Client: The target is the ArnR1-like winged helix-turn-helix domain-containing protein from Metallosphaera.

Target sequence: MTTKRRGKLEIYLDILSICAMGGKKTEIMYRANLSYDLLNKYLNDLEQNGFIVTTGNLRCLTDKGQRLLDLLVKRENVRKEVEDLEFRISMMTSRAGSLKEIEISKIN

Starting nanobody, numbered sequentially along the chain: QLQLVESGGGLVQAGGSMRLSCAASRNLGDYVVGWHRQAPGKQRELVAKIDGSDTGYADSVKGRFTISRDNTKNTVYLQMNSLKVEDTAVYYCAAFHPSTKQLYWGQGTQVTVSS

The two are predicted to dock like this:
């Protein structure tokens, strides 16, 4: 499925997931596929809002951060279910059904 | 469905040593594995993690604690040396799968360091 640019919540999900086991800045950058500037912006936001804390060189979840991660995982699961339903609906209403009728009329 | 079971906790005198084990129900080769701890009334904090051969430690335990992995036994260890009263906590094993973003926790093992 083609994916548009990640929204803020999807980026939060990626960063917080890595921080669940303690993330070095470079690990988060590579695994979350973020530029240096964007990474710093998100890490500052997450730390200022109390979702992560820095321990040594590792970014780790706070209790508040764990609760947000749980919600984001649930949200991601629902989003994927909606995406699957939209795909299945589009297959039923797409031109593919109409092409069958067009091909029959071309033969006749 | 990854299950993690910690063992090896107990009572130890300050300055002593203890080794914790985390036995997994399946191979941990694709997982980042870590040890966290939670003292009463405090937030859970990361202690150490291992990702392949790469390790990371909290500053409070660096030089005293060593994380290691034996993939043939599906087991991760935490060797704790020069223990301090401040190390008293419940220690939890955790495993994170980077591709699926699934995170699993053990039930914890108590470590008590007496002065």
């Amino acid at each position: 499925m083609t994916t548009k640019r990640r929204g803020k919540l999807e980026i939060y999900l990626d960063i917080l997931s890595i921080c669940a086991m303690g993330g070095k800045k470079t690990e988060i950058m590579y695994r979350a596929n973020l530029s240096y500037d964007l990474l710093n912006k998100y890490l500052n936001d997450l730390e200022q809002n109390g979702f992560i804390v820095t321990t040594g060189n590792l970014r780790c979840l706070t209790d508040k951060g764990q609760r947000l991660l749980d919600l984001l995982v649930k949200r991601e699961n629902v989003r994927k279910e909606v995406e699957d339903l939209e795909f299945r609906i589009s297959m039923m209403t797409s031109r593919a059904g109409s092409l069958k009728e067009i091909e029959i009329s071309k033969i006749n | 469905q990854l299950q993690l079971v910690e063992s090896g906790g107990g009572l130890v005198q300050a300055g002593g040593s203890m080794r914790l084990s985390c036995a997994a129900s399946r191979n941990l080769g694709d997982y980042v594995v870590g040890w966290h701890r939670q003292a009463p009334g405090k937030q859970r904090e990361l202690v150490a993690k291992i990702d392949g051969s790469d390790t990371g430690y909290a500053d409070s335990v660096k030089g005293r604690f060593t994380i290691s992995r034996d993939n043939t036994k599906n087991t991760v260890y935490l060797q704790m040396n020069s223990l301090k009263v401040e190390d008293t906590a419940v220690y939890y094993c955790a495993a994170f799968h980077p591709s699926t973003k699934q995170l699993y926790w053990g039930q914890g093992t108590q470590v008590t360091v007496s002065s």

Consultant: None of these binders has been made or assayed, so every structure and outcome here is a computed prediction.

Client: What does V32L, in the binder's CDR1, do?

Consultant: It comes out behind the starting design in the prediction. V32 rests against the target's M21, whereas the leucine mutant cannot be placed on the target reliably. Leucine is also hydrophobic, so its extra length or different branching may be the trouble.

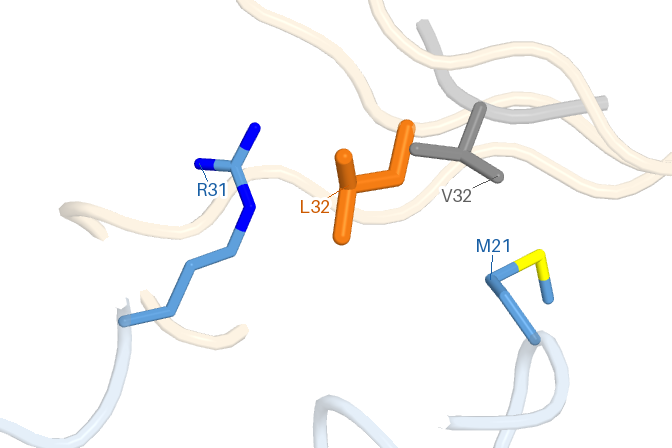
V32L beside target M21 and R31, with the old side chain in gray, the new one in orange and target residues in blue. Throughout, dashed lines are the polar contacts of just the one model drawn; only those that persist from model to model count as bonds in the text.

Client: And G34F, two residues along?

Consultant: That also falls behind. G34 only grazes the target's M21, and with phenylalanine the binding arrangement becomes uncertain. There may be too little room for a ring.

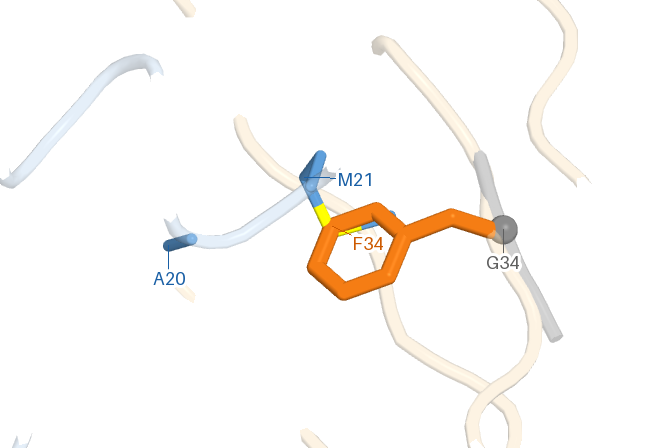
G34F laid onto the earlier design's pose, with target A20 and M21.

Client: How about A94Q in CDR3?

Consultant: The prediction puts it far behind. The alanine's methyl group sits against target M21, and the glutamine mutant finds no dependable fit. A long polar side chain probably suits this close, nonpolar contact poorly.

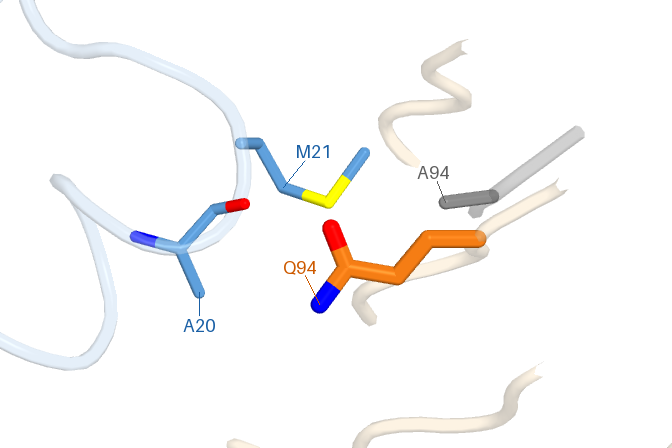
A94Q with target A20 and M21.

Client: What about F96Y, in the same loop?

Consultant: It comes out about level and is not kept. Either ring lies against target S17, I18 and M21. Elsewhere, binder K49 gains a hydrogen bond to the M21 backbone but loses its salt bridge to target E27. Binder D54 loses both its pairing with target K24 and its unfavorable closeness to E27, while binder K101 nears the like-charged target R6. These shifts may roughly cancel.

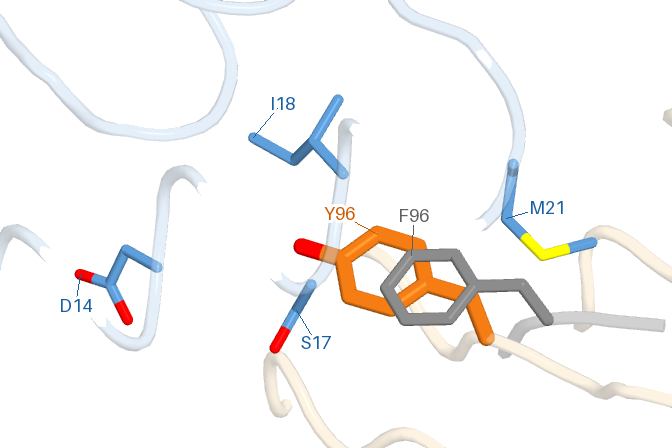
F96Y with target D14, S17, I18 and M21.

Client: How does K49I, in CDR2, fare?

Consultant: It lands far behind. K49 touches target G22, hydrogen-bonds to that loop residue's backbone and forms a salt bridge with target E27. Isoleucine can supply neither polar interaction, which may be why no convincing complex emerges.

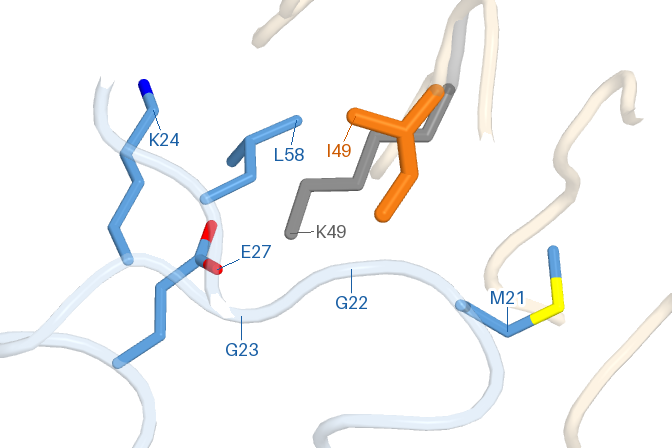
K49I laid onto the earlier design's pose, near target M21, G22, K24 and E27.

Client: Back in CDR1, what does V33S give?

Consultant: This mutant comes out ahead in the prediction and becomes the working design. Both residues only brush target M21, but binder T55 gains a backbone hydrogen bond to target K24. The benefit therefore seems indirect, perhaps through how the neighboring loops settle.

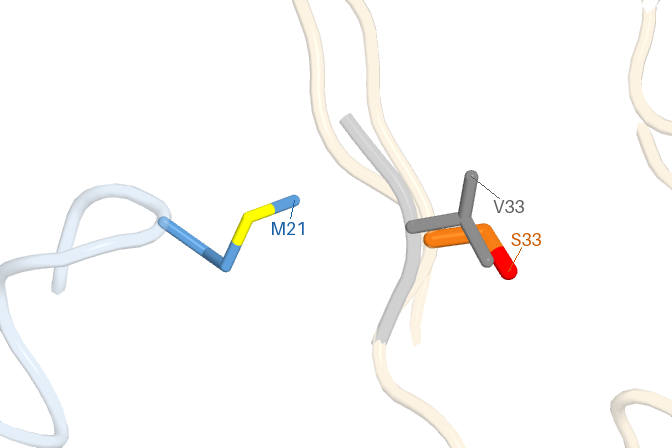
V33S with target M21.

Client: And K49A on that working design?

Consultant: It drops far behind, with no reliable placement. Alanine lacks the amino group that reaches the target's G22 backbone and E27. Since a small and a bulky nonpolar replacement both fare badly, lysine's reach and charge are probably what count.

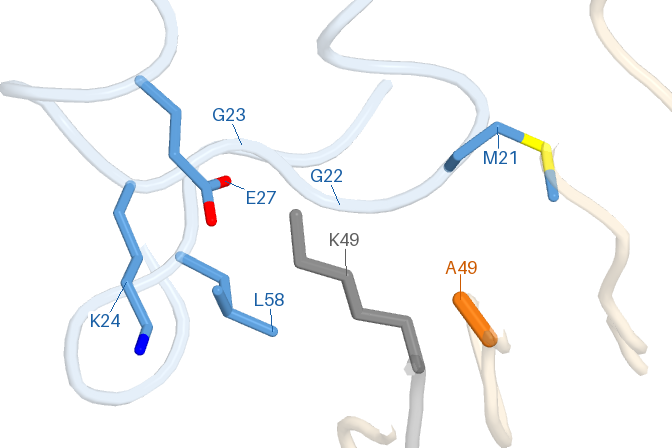
K49A near target M21, G22, K24 and E27.

Client: What happens with D54W in CDR2?

Consultant: It comes out behind. D54 has mixed surroundings, pairing with target K24 while lying near the negative E27. Tryptophan removes attraction and repulsion together and adds bulk. The modelled complex is too uncertain to separate those effects.

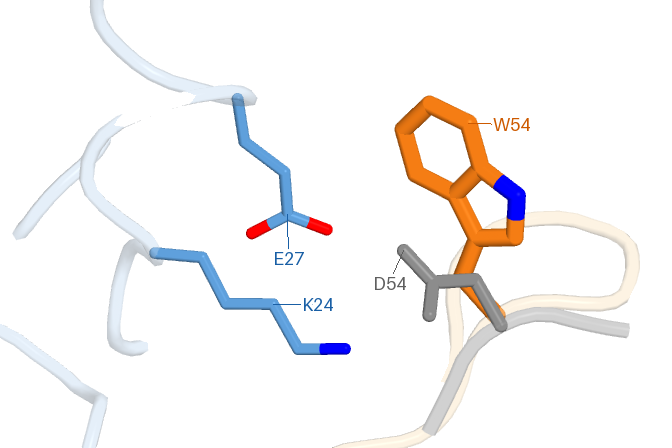
D54W with target K24 and E27.

Client: How does K101R, in CDR3, compare?

Consultant: The two are about even, so lysine stays. K101 forms a salt bridge with target D14 and touches S17. Arginine keeps both contacts, hydrogen-bonds to S17 and reaches target L13 and V73, yet these additions bring no clear gain in predicted binding.

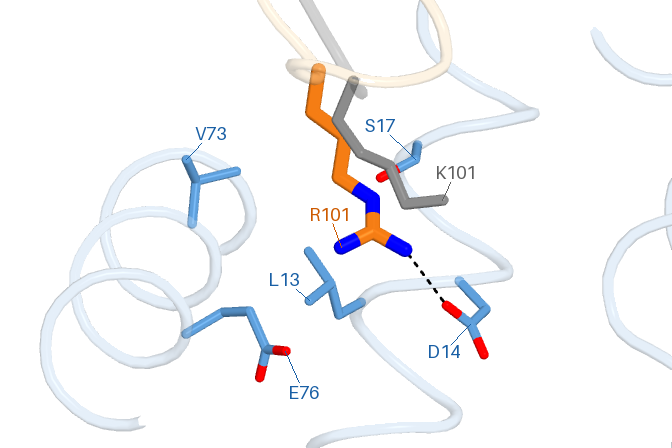
K101R with target L13, D14, S17, V73 and E76.

Client: What about G34P in CDR1?

Consultant: That swap finishes far behind. Glycine's light touch on target M21 gives way to a complex that cannot be modelled with confidence. Taken with G34F, this suggests the position needs glycine's small size or backbone freedom.

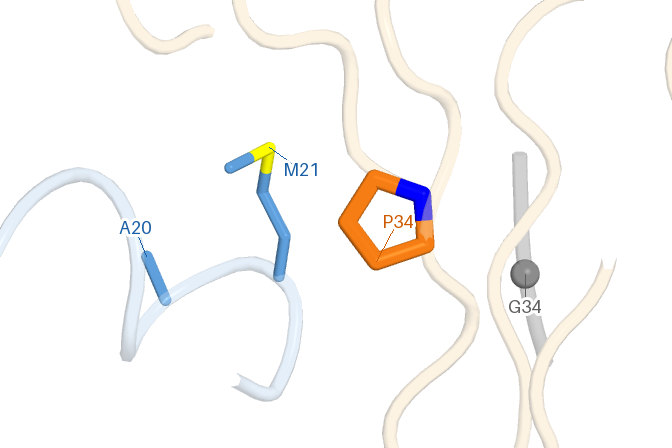
G34P with target A20 and M21.

Client: And G56D, in the binder's CDR2?

Consultant: It is roughly level in the prediction and is set aside. The glycine hardly meets target L58, while aspartate lies against L58 and K24 and forms a salt bridge with the latter. Binder F96 also picks up target I18. However, the new charge sits near target E27, and binder T55 loses its hydrogen bond to K24, plausibly offsetting the gains.

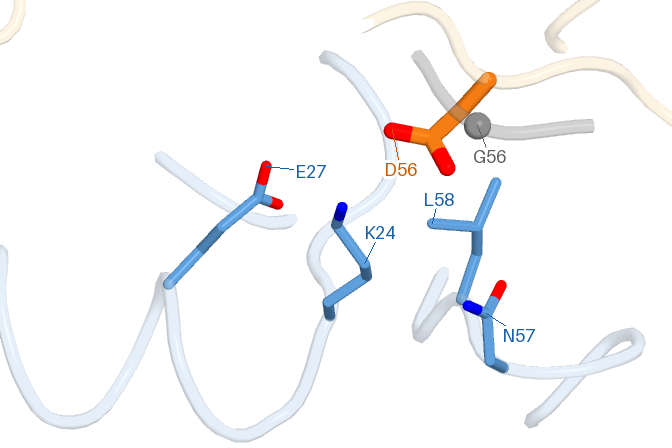
Binder G56D with target K24, E27, N57 and L58.

Client: What does F96V do in CDR3?

Consultant: It comes out far ahead and joins V33S in the working design. Phenylalanine presses on target S17 and M21, whereas valine only skims them. Three other binder residues gain contacts: K49 with target M21, Q102 with V73 and L103 with A20. Meanwhile binder Q43 leaves target D63, and binder D54 leaves K24 and E27. Given that tyrosine makes little difference here, removing the ring may let the nanobody seat itself better.

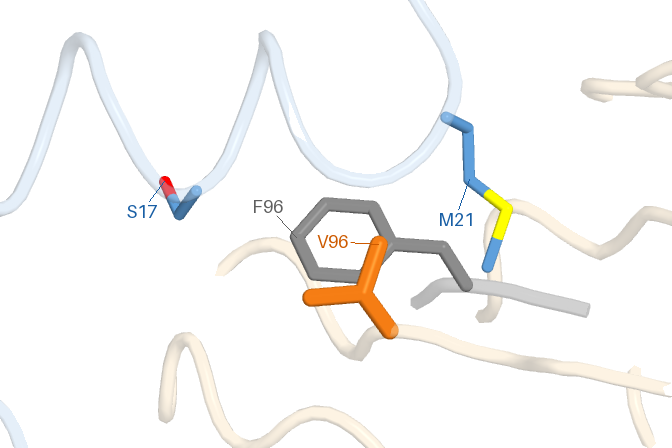
F96V with target S17 and M21.

Client: How about T100M, further along that loop?

Consultant: The prediction places it behind. Either residue makes only glancing contact with target V73, so the longer side chain adds no grip. Neighboring binder K101 loses its packing against target D14, which may account for the cost.

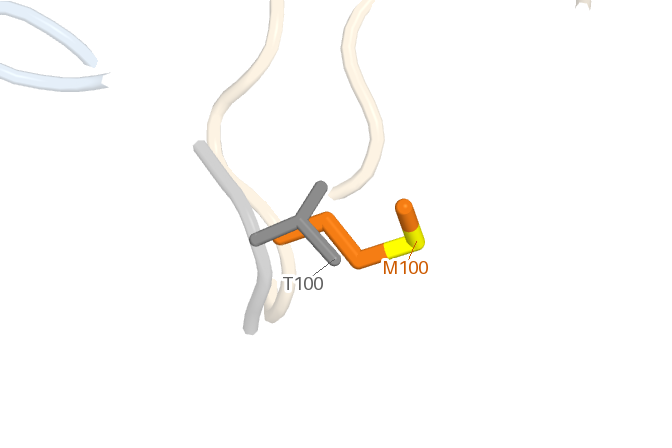
Close-up of T100M in the binder.

Client: And P98R, also in CDR3?

Consultant: That one moves ahead and is carried forward. Proline just brushes target R31, and arginine has no lasting target contact. Binder W105, in the framework, gains a hydrogen bond to target Q66. Replacing proline might relax the loop, but the contacts at position 98 do not explain the gain.

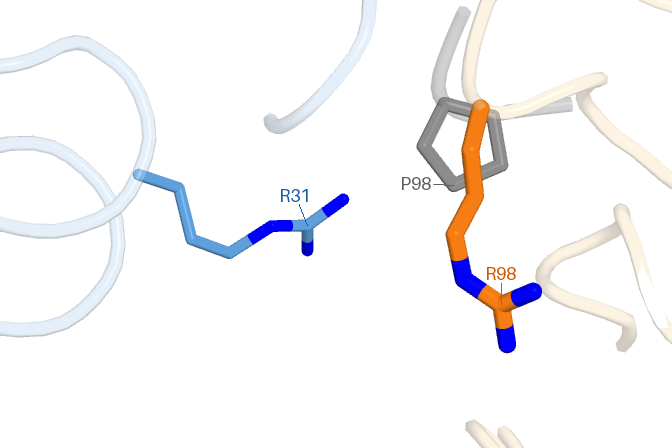
P98R with target R31.

Client: What does S33Y do in CDR1?

Consultant: It comes out about even, and serine is retained. Both side chains scarcely reach target M21, though binder L103 loses its contact with target A20 and W105 its hydrogen bond to Q66. Since tyrosine is tolerated, small size alone is unlikely to explain serine's advantage over valine.

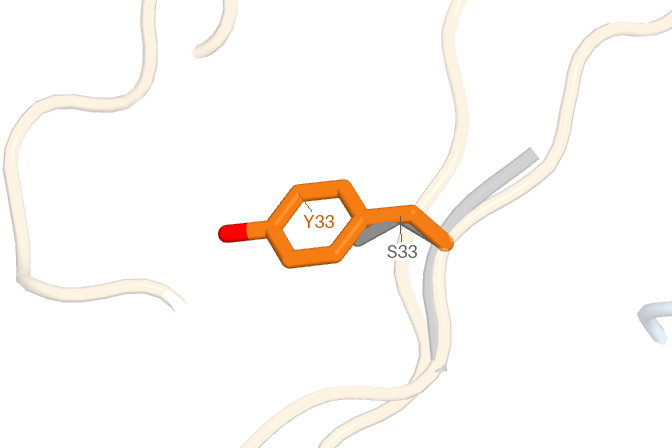
Close-up of S33Y in the binder.

Client: How does A94K fare in CDR3?

Consultant: It ends up far behind in the prediction. Lysine keeps alanine's contact with target M21, adds one with A20, and hydrogen-bonds to the A20 backbone and Q66. Binder V96 also closes on M21. But Q102 loses target V73, L103 loses A20 and W105 loses its hydrogen bond to Q66. As with glutamine, a long polar side chain seems to disturb the surrounding fit.

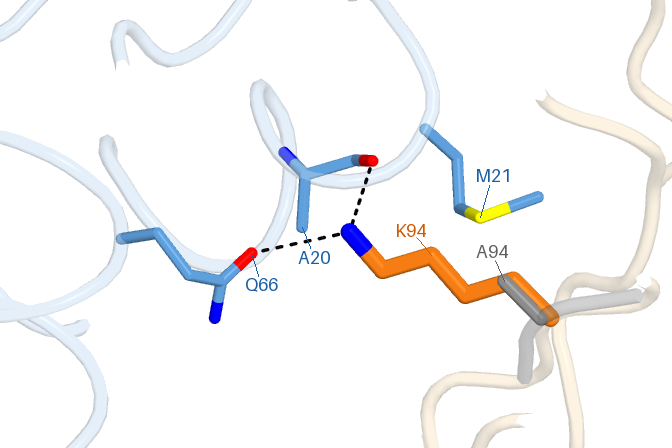
A94K with target A20, M21 and Q66.

Client: What about K101M?

Consultant: This mutant trails far behind. K101 lies along target L13 and S17 and pairs with D14, while methionine yields no trustworthy binding arrangement. Methionine is similar in size but neutral, and arginine is tolerated, so the positive charge appears to be what matters.

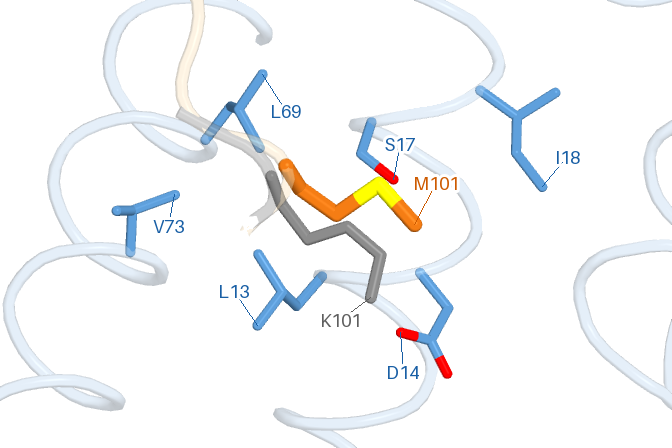
K101M laid onto the earlier design's pose, near target L13, D14, S17 and V73.

Client: And S53G in CDR2?

Consultant: It comes out essentially level, leaving the working design as it is. Neither residue holds a steady contact with the target, which fits the lack of effect.

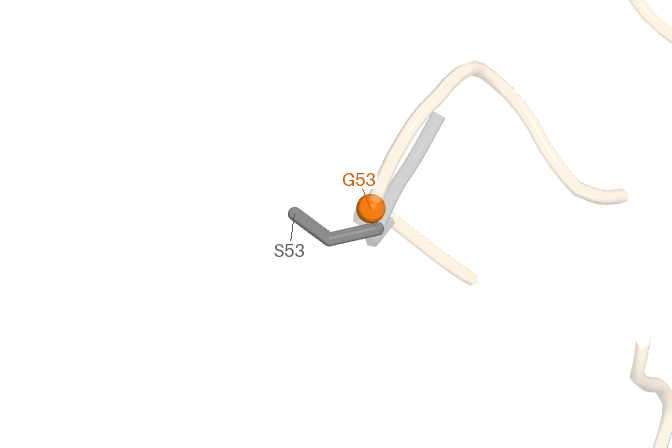
Close-up of S53G in the binder.

Client: Which design is best overall?

Consultant: The one carrying V33S, F96V and P98R, which comes out far ahead of the start and has a confidently predicted interface.

Its sequence is: QLQLVESGGGLVQAGGSMRLSCAASRNLGDYVSGWHRQAPGKQRELVAKIDGSDTGYADSVKGRFTISRDNTKNTVYLQMNSLKVEDTAVYYCAAVHRSTKQLYWGQGTQVTVSS

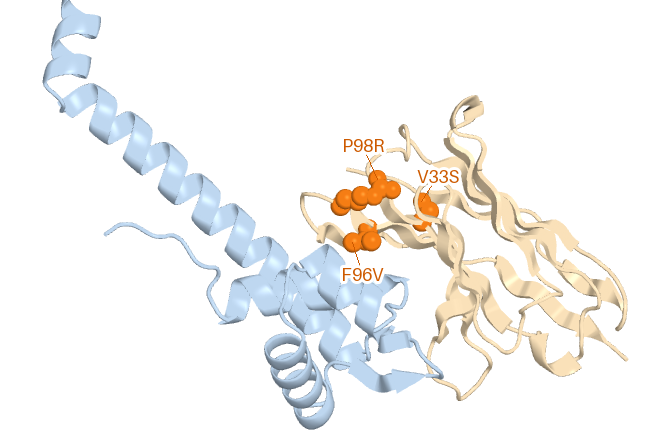
The whole final complex, with the target in pale blue, the binder in pale orange and side chains that differ from the start as orange spheres.

Client: So what does this target want from a binder?

Consultant: The predictions favor a close fit around target M21, supplied by binder V32, H36, L46, K49 and A94, with H36 also hydrogen-bonding to the target's A20 backbone. Compact residues do best in this region: valine at 32, glycine at 34, alanine at 94, and valine rather than an aromatic ring at 96.

Around that center, they favor complementary charges, with binder K49 meeting target E27 and the G22 backbone, and lysine or arginine at 101 meeting target D14. Binder D51 pairs with target R31, and Q102, L103 and W105 cover the target's helical V73, L69 and Q66, although no swap probes these four binder positions, or H36 and L46. Positions 33, 53 and 56 allow some variety, and 98 does better as arginine than as proline.

The predictions argue against nonpolar replacements at 49 or 101, long polar side chains at 94, leucine at 32, phenylalanine or proline at 34, tryptophan at 54 and methionine at 100. They also favor judging a swap by the whole interface, since a side chain can gain contacts while its neighbors lose theirs.